# Shaping a helical minibinder against a Bacillales protein

A phenylalanine lay exposed on the target's surface, among other nonpolar side chains and within a rim of arginines. The target was a 5-bromo-4-chloroindolyl phosphate hydrolysis family protein from Bacillales, possibly a single domain of it, and its partner was a 63-residue minibinder.

Target sequence: DYRYVQSQLHHAHTKIRTILKSFINIRSIKDFRQVNDIYRISRSIHTSIKQRPAMFFKVESFFYSHLDNALNLVDSYTRLARMPRKSQDEKLKLEQTRITLDEIKRTLIAGLKRLNEEDYERLDVEIELNRLEQQRRHNN

Starting binder: DLEREFQQVIDEVRRELEEEDEDDGGDGDGSRERRERALDRLERALRRLWRLARREERAARRR

Structure prediction before any mutation:
């Protein structure tokens, strides 16, 4: 219900601001683009649910799981990436983490697409109603 | 050079955030508000950098 969704929005907002804070550890444009994509998509999902709380059920996994995964991985990645003199094993772990971050990004995009599908379905209904109204005028 | 500008902005915001932490003798609303303003400045700077990065990428593809 409404209060539950508002609580989830509050917690998500805090987590998204923590991702924003991670940018102070970023050392390269490549990493900036990757983390920035995750940040922007997370904000888009949050804003969409803030505007339309009834759609929360379409992206529950964002609030329960995906945002936490993103936050933890971004924080760990950026902290490790800025360390000097990394071993080969550490470099491999960074690249594995980057791959996982890309997987999380794709998962977030899928969530955003589910929210946009509802908008497209609404538009299709409006187009059909307009077509039926035009048929009534033509028959008159 | 885009990377140098990026690092300069990040260094400045990091310094501001560290100064806010040092001055945080109390957990009052003022201290939290200052941290949130610093984060808002960071966000605006990142949006500007992202636009520049996209412009550089498009220019490179045309070459």

That phenylalanine, target Phe32, met both helix 1 and helix 2 of the binder. Every structure and every effect on binding described here came from computation, with nothing measured at the bench. Each round mutated the best binder so far, called the reference, and was compared with it.

## Round 1: R14A

Binder Arg14, in helix 1, rested against target Ile24. With alanine there, predicted affinity decreased sharply. The model could not place the variant with confidence, suggesting that the long arginine side chain helped seat the helix.

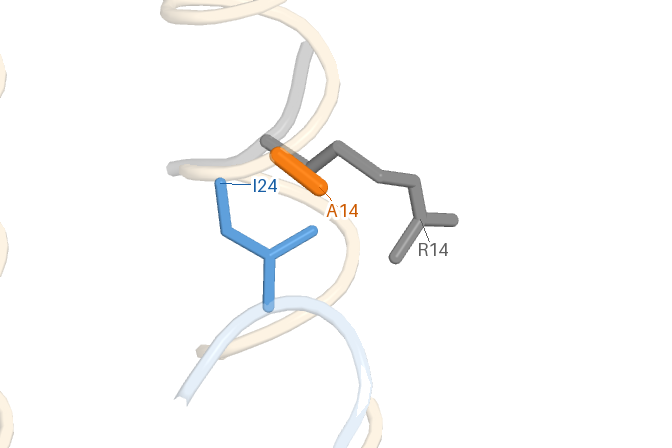
R14A beside target Ile24, with the old side chain in gray, the new one in orange and the target in blue. Dashes in these pictures mark polar contacts in a single prediction; some don't hold up in repeat predictions, and the text doesn't count them.

## Round 2: R14T

Threonine next replaced the same arginine beside target Ile24. This variant was predicted to bind far worse, and no reliable arrangement emerged. A short polar side chain apparently could not supply arginine's reach or charge.

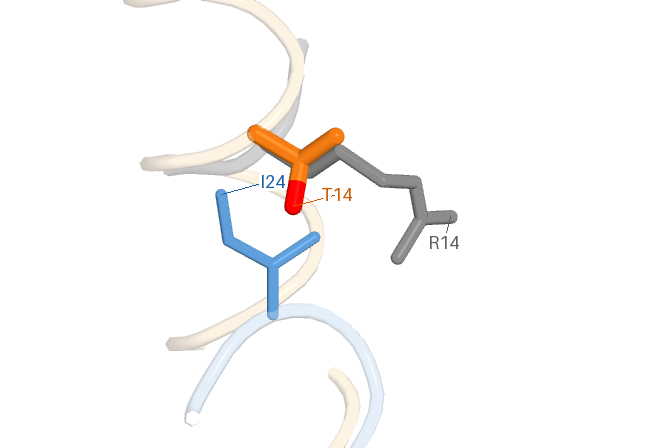
R14T with target Ile24.

## Round 3: F6Y, E36D and L39W

Binder Phe6, in helix 1, touched target Ile26, Ile29 and Phe32. In helix 2, Glu36 formed a salt bridge and a backbone hydrogen bond with target Arg17, while Leu39 lay against target Arg17, Leu20 and Lys21. The combination was predicted to be deleterious. Its placement was uncertain, so the added hydroxyl, shorter acid and bulky indole all remained suspects.

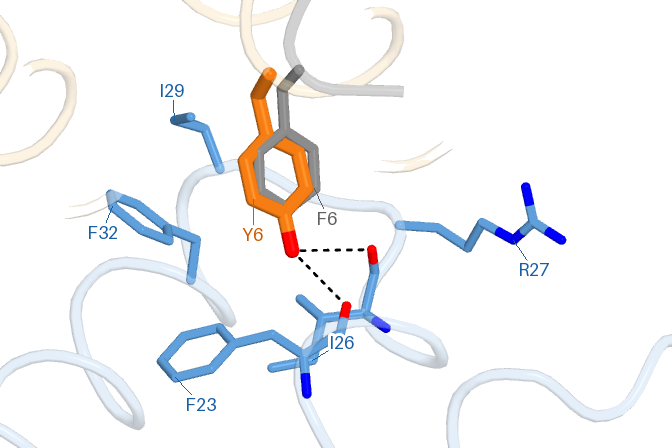
F6Y among target Phe23, Ile26, Arg27, Ile29 and Phe32.

## Round 4: F6M

Methionine replaced the binder's Phe6 ring against target Ile26, Ile29 and Phe32. Predicted affinity increased, and this design became the reference. Met6 kept those partners and added target loop residues Arg27 and Ser28. Binder Gln7 and Asp11 also engaged Arg27, the latter through a salt bridge, although binder Arg14 now approached the similarly charged target Arg82. A flexible chain probably fitted the loop better than a rigid ring.

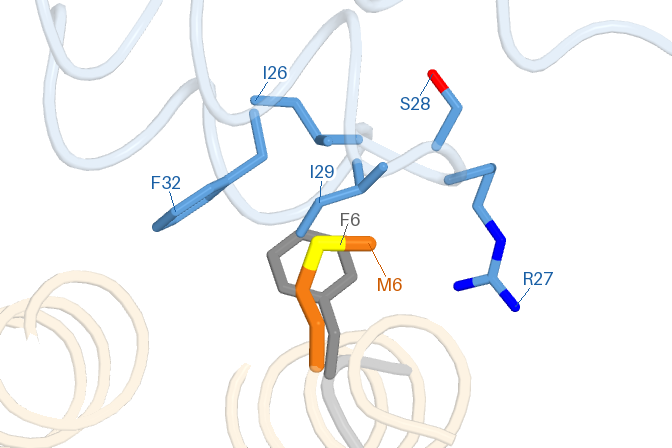
F6M with target Ile26, Arg27, Ser28, Ile29 and Phe32.

## Round 5: L17F

Leu17, in binder helix 1, contacted target Ile24. Phenylalanine in its place was predicted to bind worse. The ring met target Lys21 instead, while binder Glu3 lost its hold on target Ser28 and Ile29, and binder Gln7 lost its hydrogen bond to target Arg27. The extra bulk may have shifted helix 1 along the loop.

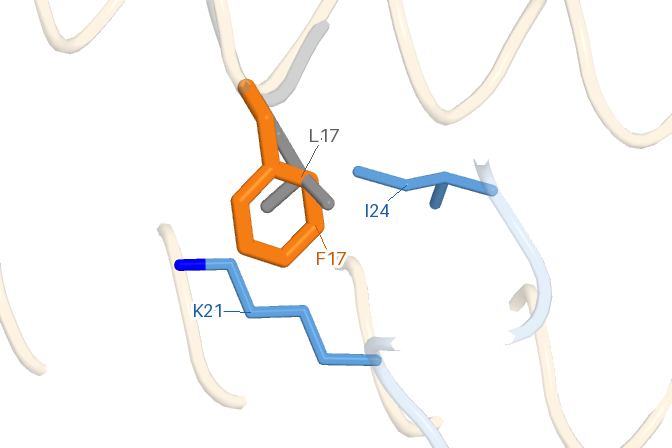
L17F near target Lys21 and Ile24.

## Round 6: E3L, L39K and E43D

Binder Glu3, in helix 1, touched target Ser28 and hydrogen-bonded to the Ile29 backbone, while binder Leu39 met target Leu20 and Lys21. Glu43, in helix 2, formed salt bridges with target Arg17 and Arg43, lay against Leu20 and hydrogen-bonded to Tyr39. By the model, the triple mutant was much less likely to bind. It sat differently, with none of the new residues steadily engaged, and no single mutation could be blamed.

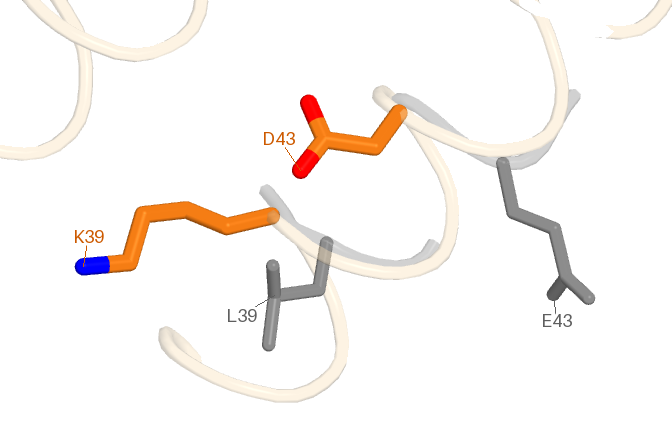
E43D and L39K, with the old binder laid onto the new pose and no target residue close enough to draw.

## Round 7: E3K

This mutation reversed the charge of binder Glu3, the partner of target Ser28 and the Ile29 backbone. It was predicted to be strongly deleterious, and the complex became uncertain. A carboxylate can accept a hydrogen bond from a backbone amide, whereas lysine cannot, and the target's arginines may also have repelled it.

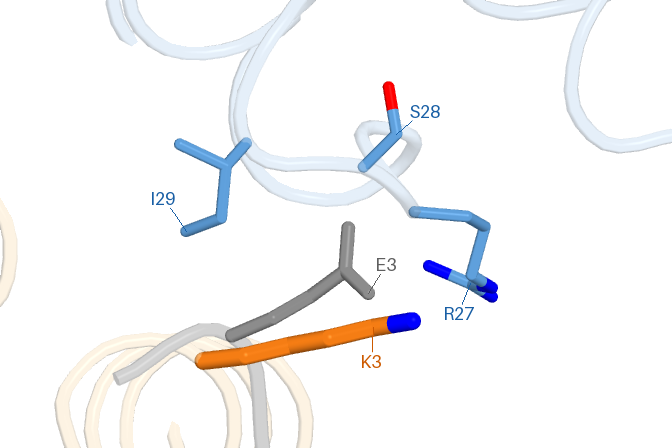
E3K beside target Arg27, Ser28 and Ile29.

## Round 8: Q7D

Gln7, in binder helix 1, lay along target Arg27 and hydrogen-bonded to its backbone. Aspartate brought a large decrease in predicted affinity, with no dependable placement. An acid beside an arginine looks attractive, but this shorter side chain, lacking glutamine's hydrogen-bond donor, probably could not keep the backbone contact.

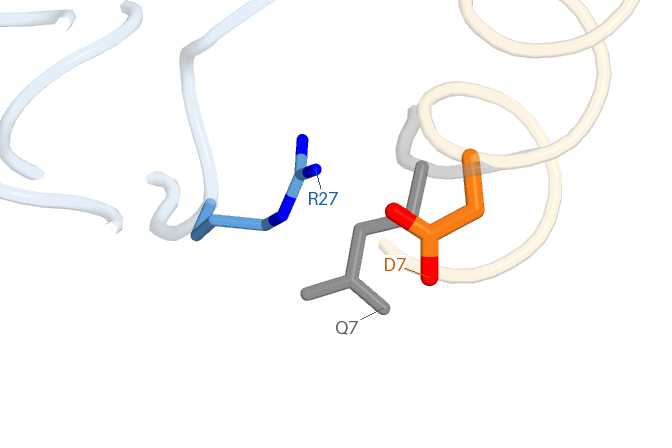
Q7D with target Arg27.

## Round 9: E3L, I10V and R47K

Binder Glu3 held the target at Ser28 and Ile29, and its helix 1 neighbour Ile10 touched target Phe23, Ile24 and Ile26. Arg47, in helix 2, had no consistent partner. The variant was predicted to bind far worse. The binder moved, leaving all three positions without lasting contacts. The helix 1 mutations seemed the likelier causes, though neither was isolated.

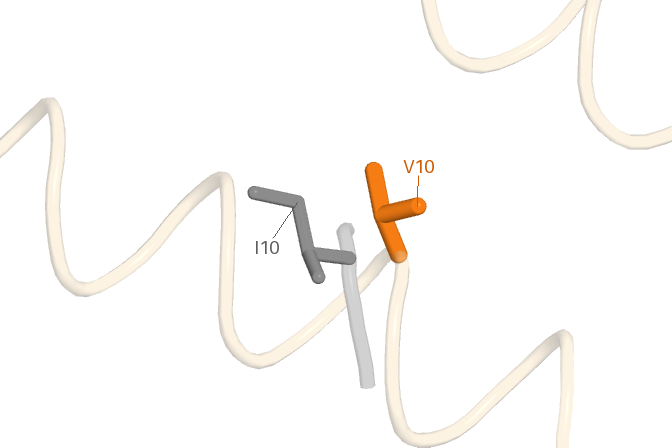
I10V, with the old binder overlaid on the new pose and no target residue within drawing range.

## Round 10: I10V, E36Q and E43D

Binder Ile10 covered target Phe23, Ile24 and Ile26. Binder Glu36 and Glu43 both paired with target Arg17, and Glu43 also reached target Leu20, Tyr39 and Arg43. Predicted affinity decreased. The binder adopted another position in which none of the new side chains held the target. Conservative substitutions can still remove reach or charge, and these losses may have added up.

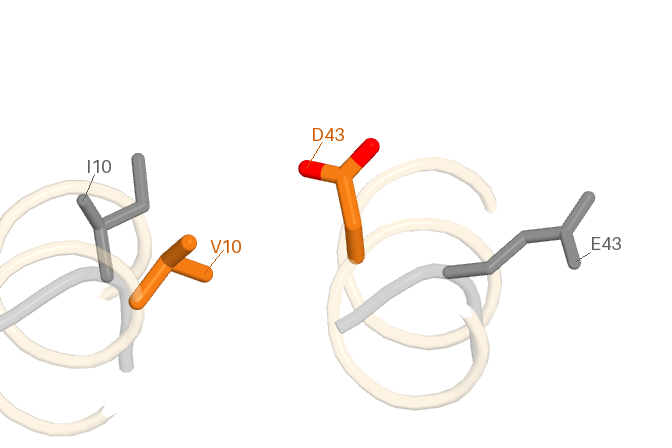
E43D and I10V, with the old binder superimposed on the new pose and no target residue near enough to show.

## Round 11: R14I

Binder Arg14 leaned on target Ile24 but sat near the positive charges of target Arg27 and Arg82. Isoleucine made binding much less likely, by the model, and no convincing complex formed. As with alanine and threonine, whatever arginine supplied apparently outweighed any repulsion, and nonpolar bulk did not replace it.

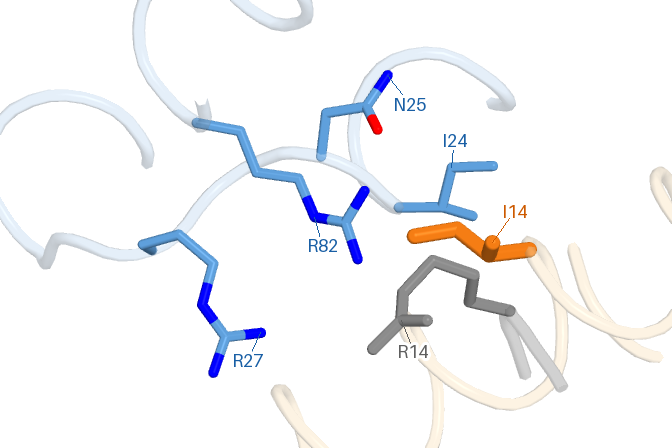
R14I, with the variant laid onto the earlier pose beside target Ile24, Asn25, Arg27 and Arg82.

## Round 12: L46V

Leu46, in binder helix 2, faced the rings of target Phe23 and Phe32. Valine was predicted to be beneficial and was carried forward. It kept both partners, while binder Leu42 gained contact with target Phe23 and binder Glu3 settled against target Ile29. The smaller side chain may have let the surfaces fit more closely.

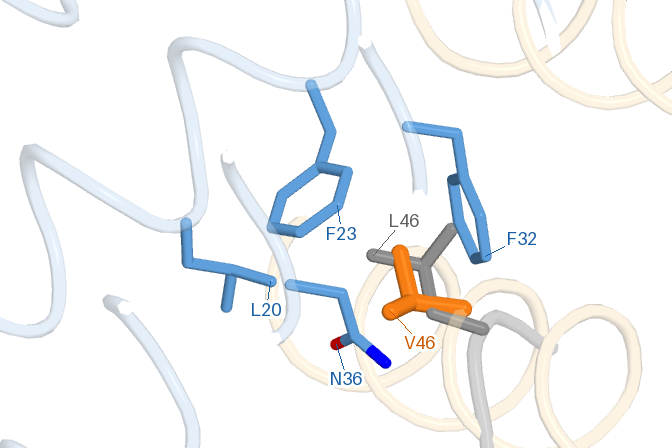
L46V among target Leu20, Phe23, Phe32 and Asn36.

## Round 13: L17F, W50E and A53I

Binder Leu17 now only grazed target Ile24. In helix 2, Trp50 lay across target Phe32, Asn36 and Arg40, and Ala53 just reached target Arg33. The variant was predicted to bind better, so all three mutations entered the reference.

Glu50 hydrogen-bonded to target Asn36 and formed a salt bridge with Arg40, Ile53 covered target Ile29 and Phe32, and Phe17 met target Lys21 and Ile24. Binder Ile10 and Arg35 gained contacts with target Ile26 and Lys21, respectively. Matching an acid to the rim and a hydrophobe to the centre plausibly helped. The credit belonged to the set, however, and L17F alone had been unfavourable in an earlier reference.

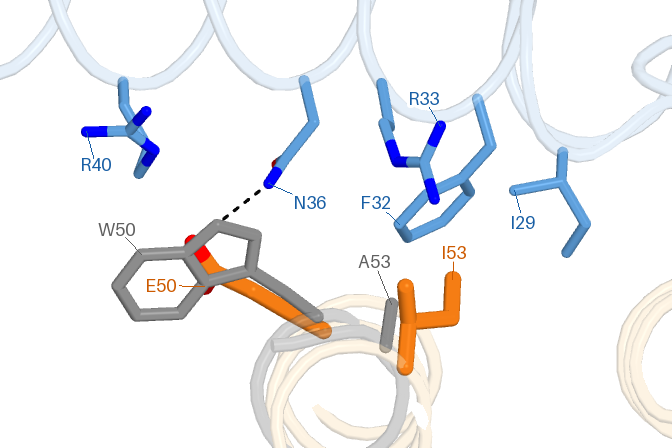
W50E and A53I with target Ile29, Phe32, Arg33, Asn36 and Arg40.

## Round 14: E33R, E50S and R55E

Binder Glu50 engaged target Asn36 and Arg40, whereas Glu33 and Arg55, also in helix 2, had no regular target partners. The mutations were predicted to be roughly neutral together and were not kept. Ser50 retained the hydrogen bond to Asn36 without the salt bridge, and the other two stayed unengaged. The bridge therefore seemed dispensable, unless the accompanying changes compensated.

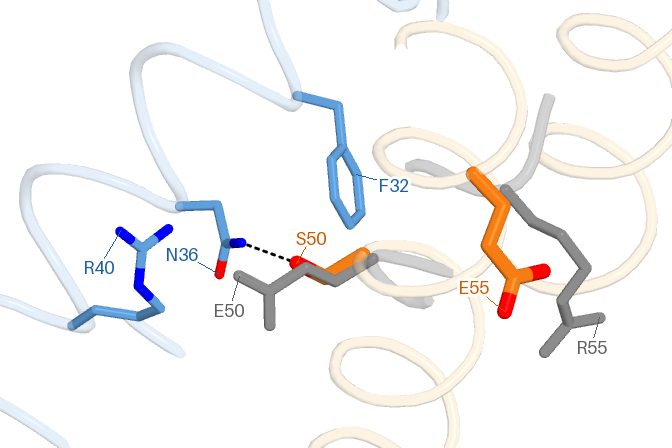
E50S and R55E, shown with target Phe32, Asn36 and Arg40.

## Round 15: I10V, R14V and V46E

Binder Ile10 touched target Ile24 and Ile26, and binder Arg14 now hydrogen-bonded to the Ile24 backbone as well as resting against that residue. Binder Val46 met target Phe23 and Phe32. Predicted affinity decreased steeply. In the rearranged complex, Val10 touched target Phe23, while Val14 and Glu46 found no stable partner. Losing the arginine and pointing a charge at aromatic rings were both plausible causes.

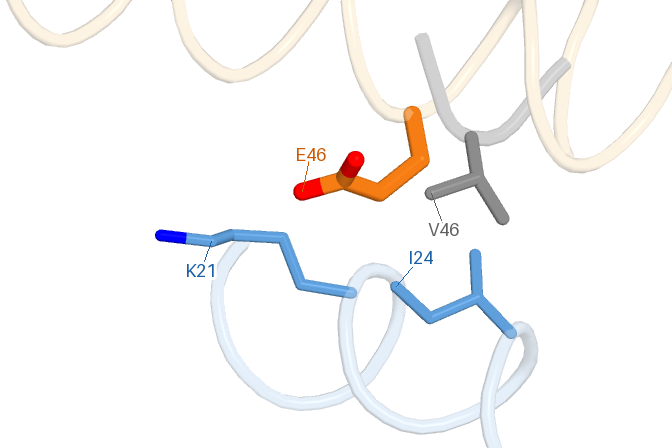
V46E, with the old binder laid onto the new pose and target Lys21 and Ile24 drawn.

## Round 16: L2V

Leu2, at the start of binder helix 1, rested on target Ile29. Valine left predicted affinity about unchanged, and the reference stood. The shorter side chain only brushed Ile29, suggesting that this peripheral contact contributed little.

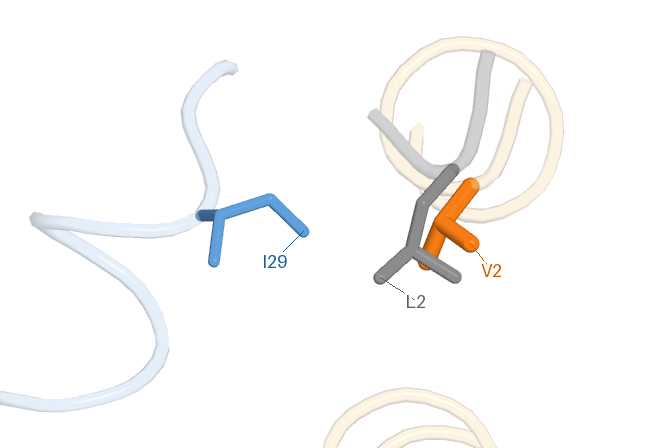
L2V beside target Ile29.

## The final design

The best design came from round 13 and carried F6M, L17F, L46V, W50E and A53I. It was predicted to bind far better than the starting binder, with a confidently modelled interface.

Final binder: DLEREMQQVIDEVRREFEEEDEDDGGDGDGSRERRERALDRLERAVRRLERLIRREERAARRR

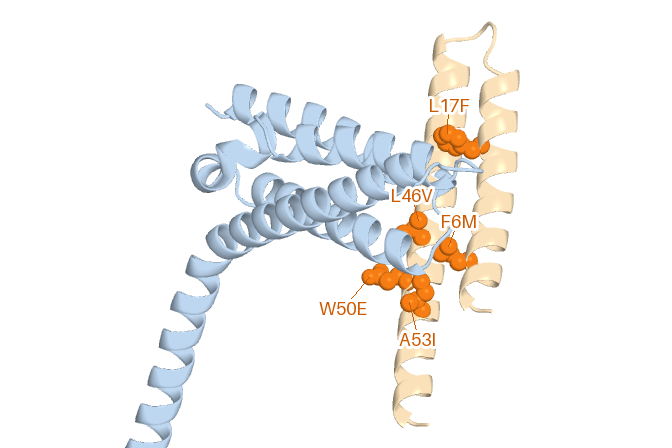
The whole final complex, with the target in pale blue, the binder in pale orange and side chains that differ from the start as orange spheres.

## What this target wants from a binder

The predictions favoured well-fitted nonpolar side chains over sheer bulk around target Phe23, Ile26, Ile29 and Phe32: flexible methionine at binder position 6 and compact valine at 46. Binder Ile10, Leu39, Leu42 and Ile53 extended the nonpolar face, though their individual contributions were not isolated.

Along the target loop and its flanks, the model preferred binder Glu3, Gln7 and Arg14, long polar residues that hydrogen-bonded to the target backbone. At the rim, binder Asp11 paired with target Arg27, binder Glu36 and Asp40 with target Arg17, and binder Glu43 with target Arg43. Binder positions 2 and 50 appeared more tolerant, accepting valine and serine, respectively.

The predictions argued most clearly against shortening binder Arg14, reversing the charge of Glu3 or trading Gln7 for aspartate. Combined mutations also cast doubt on shortening Ile10 or Glu43, and on placing a charge at binder position 39 or 46.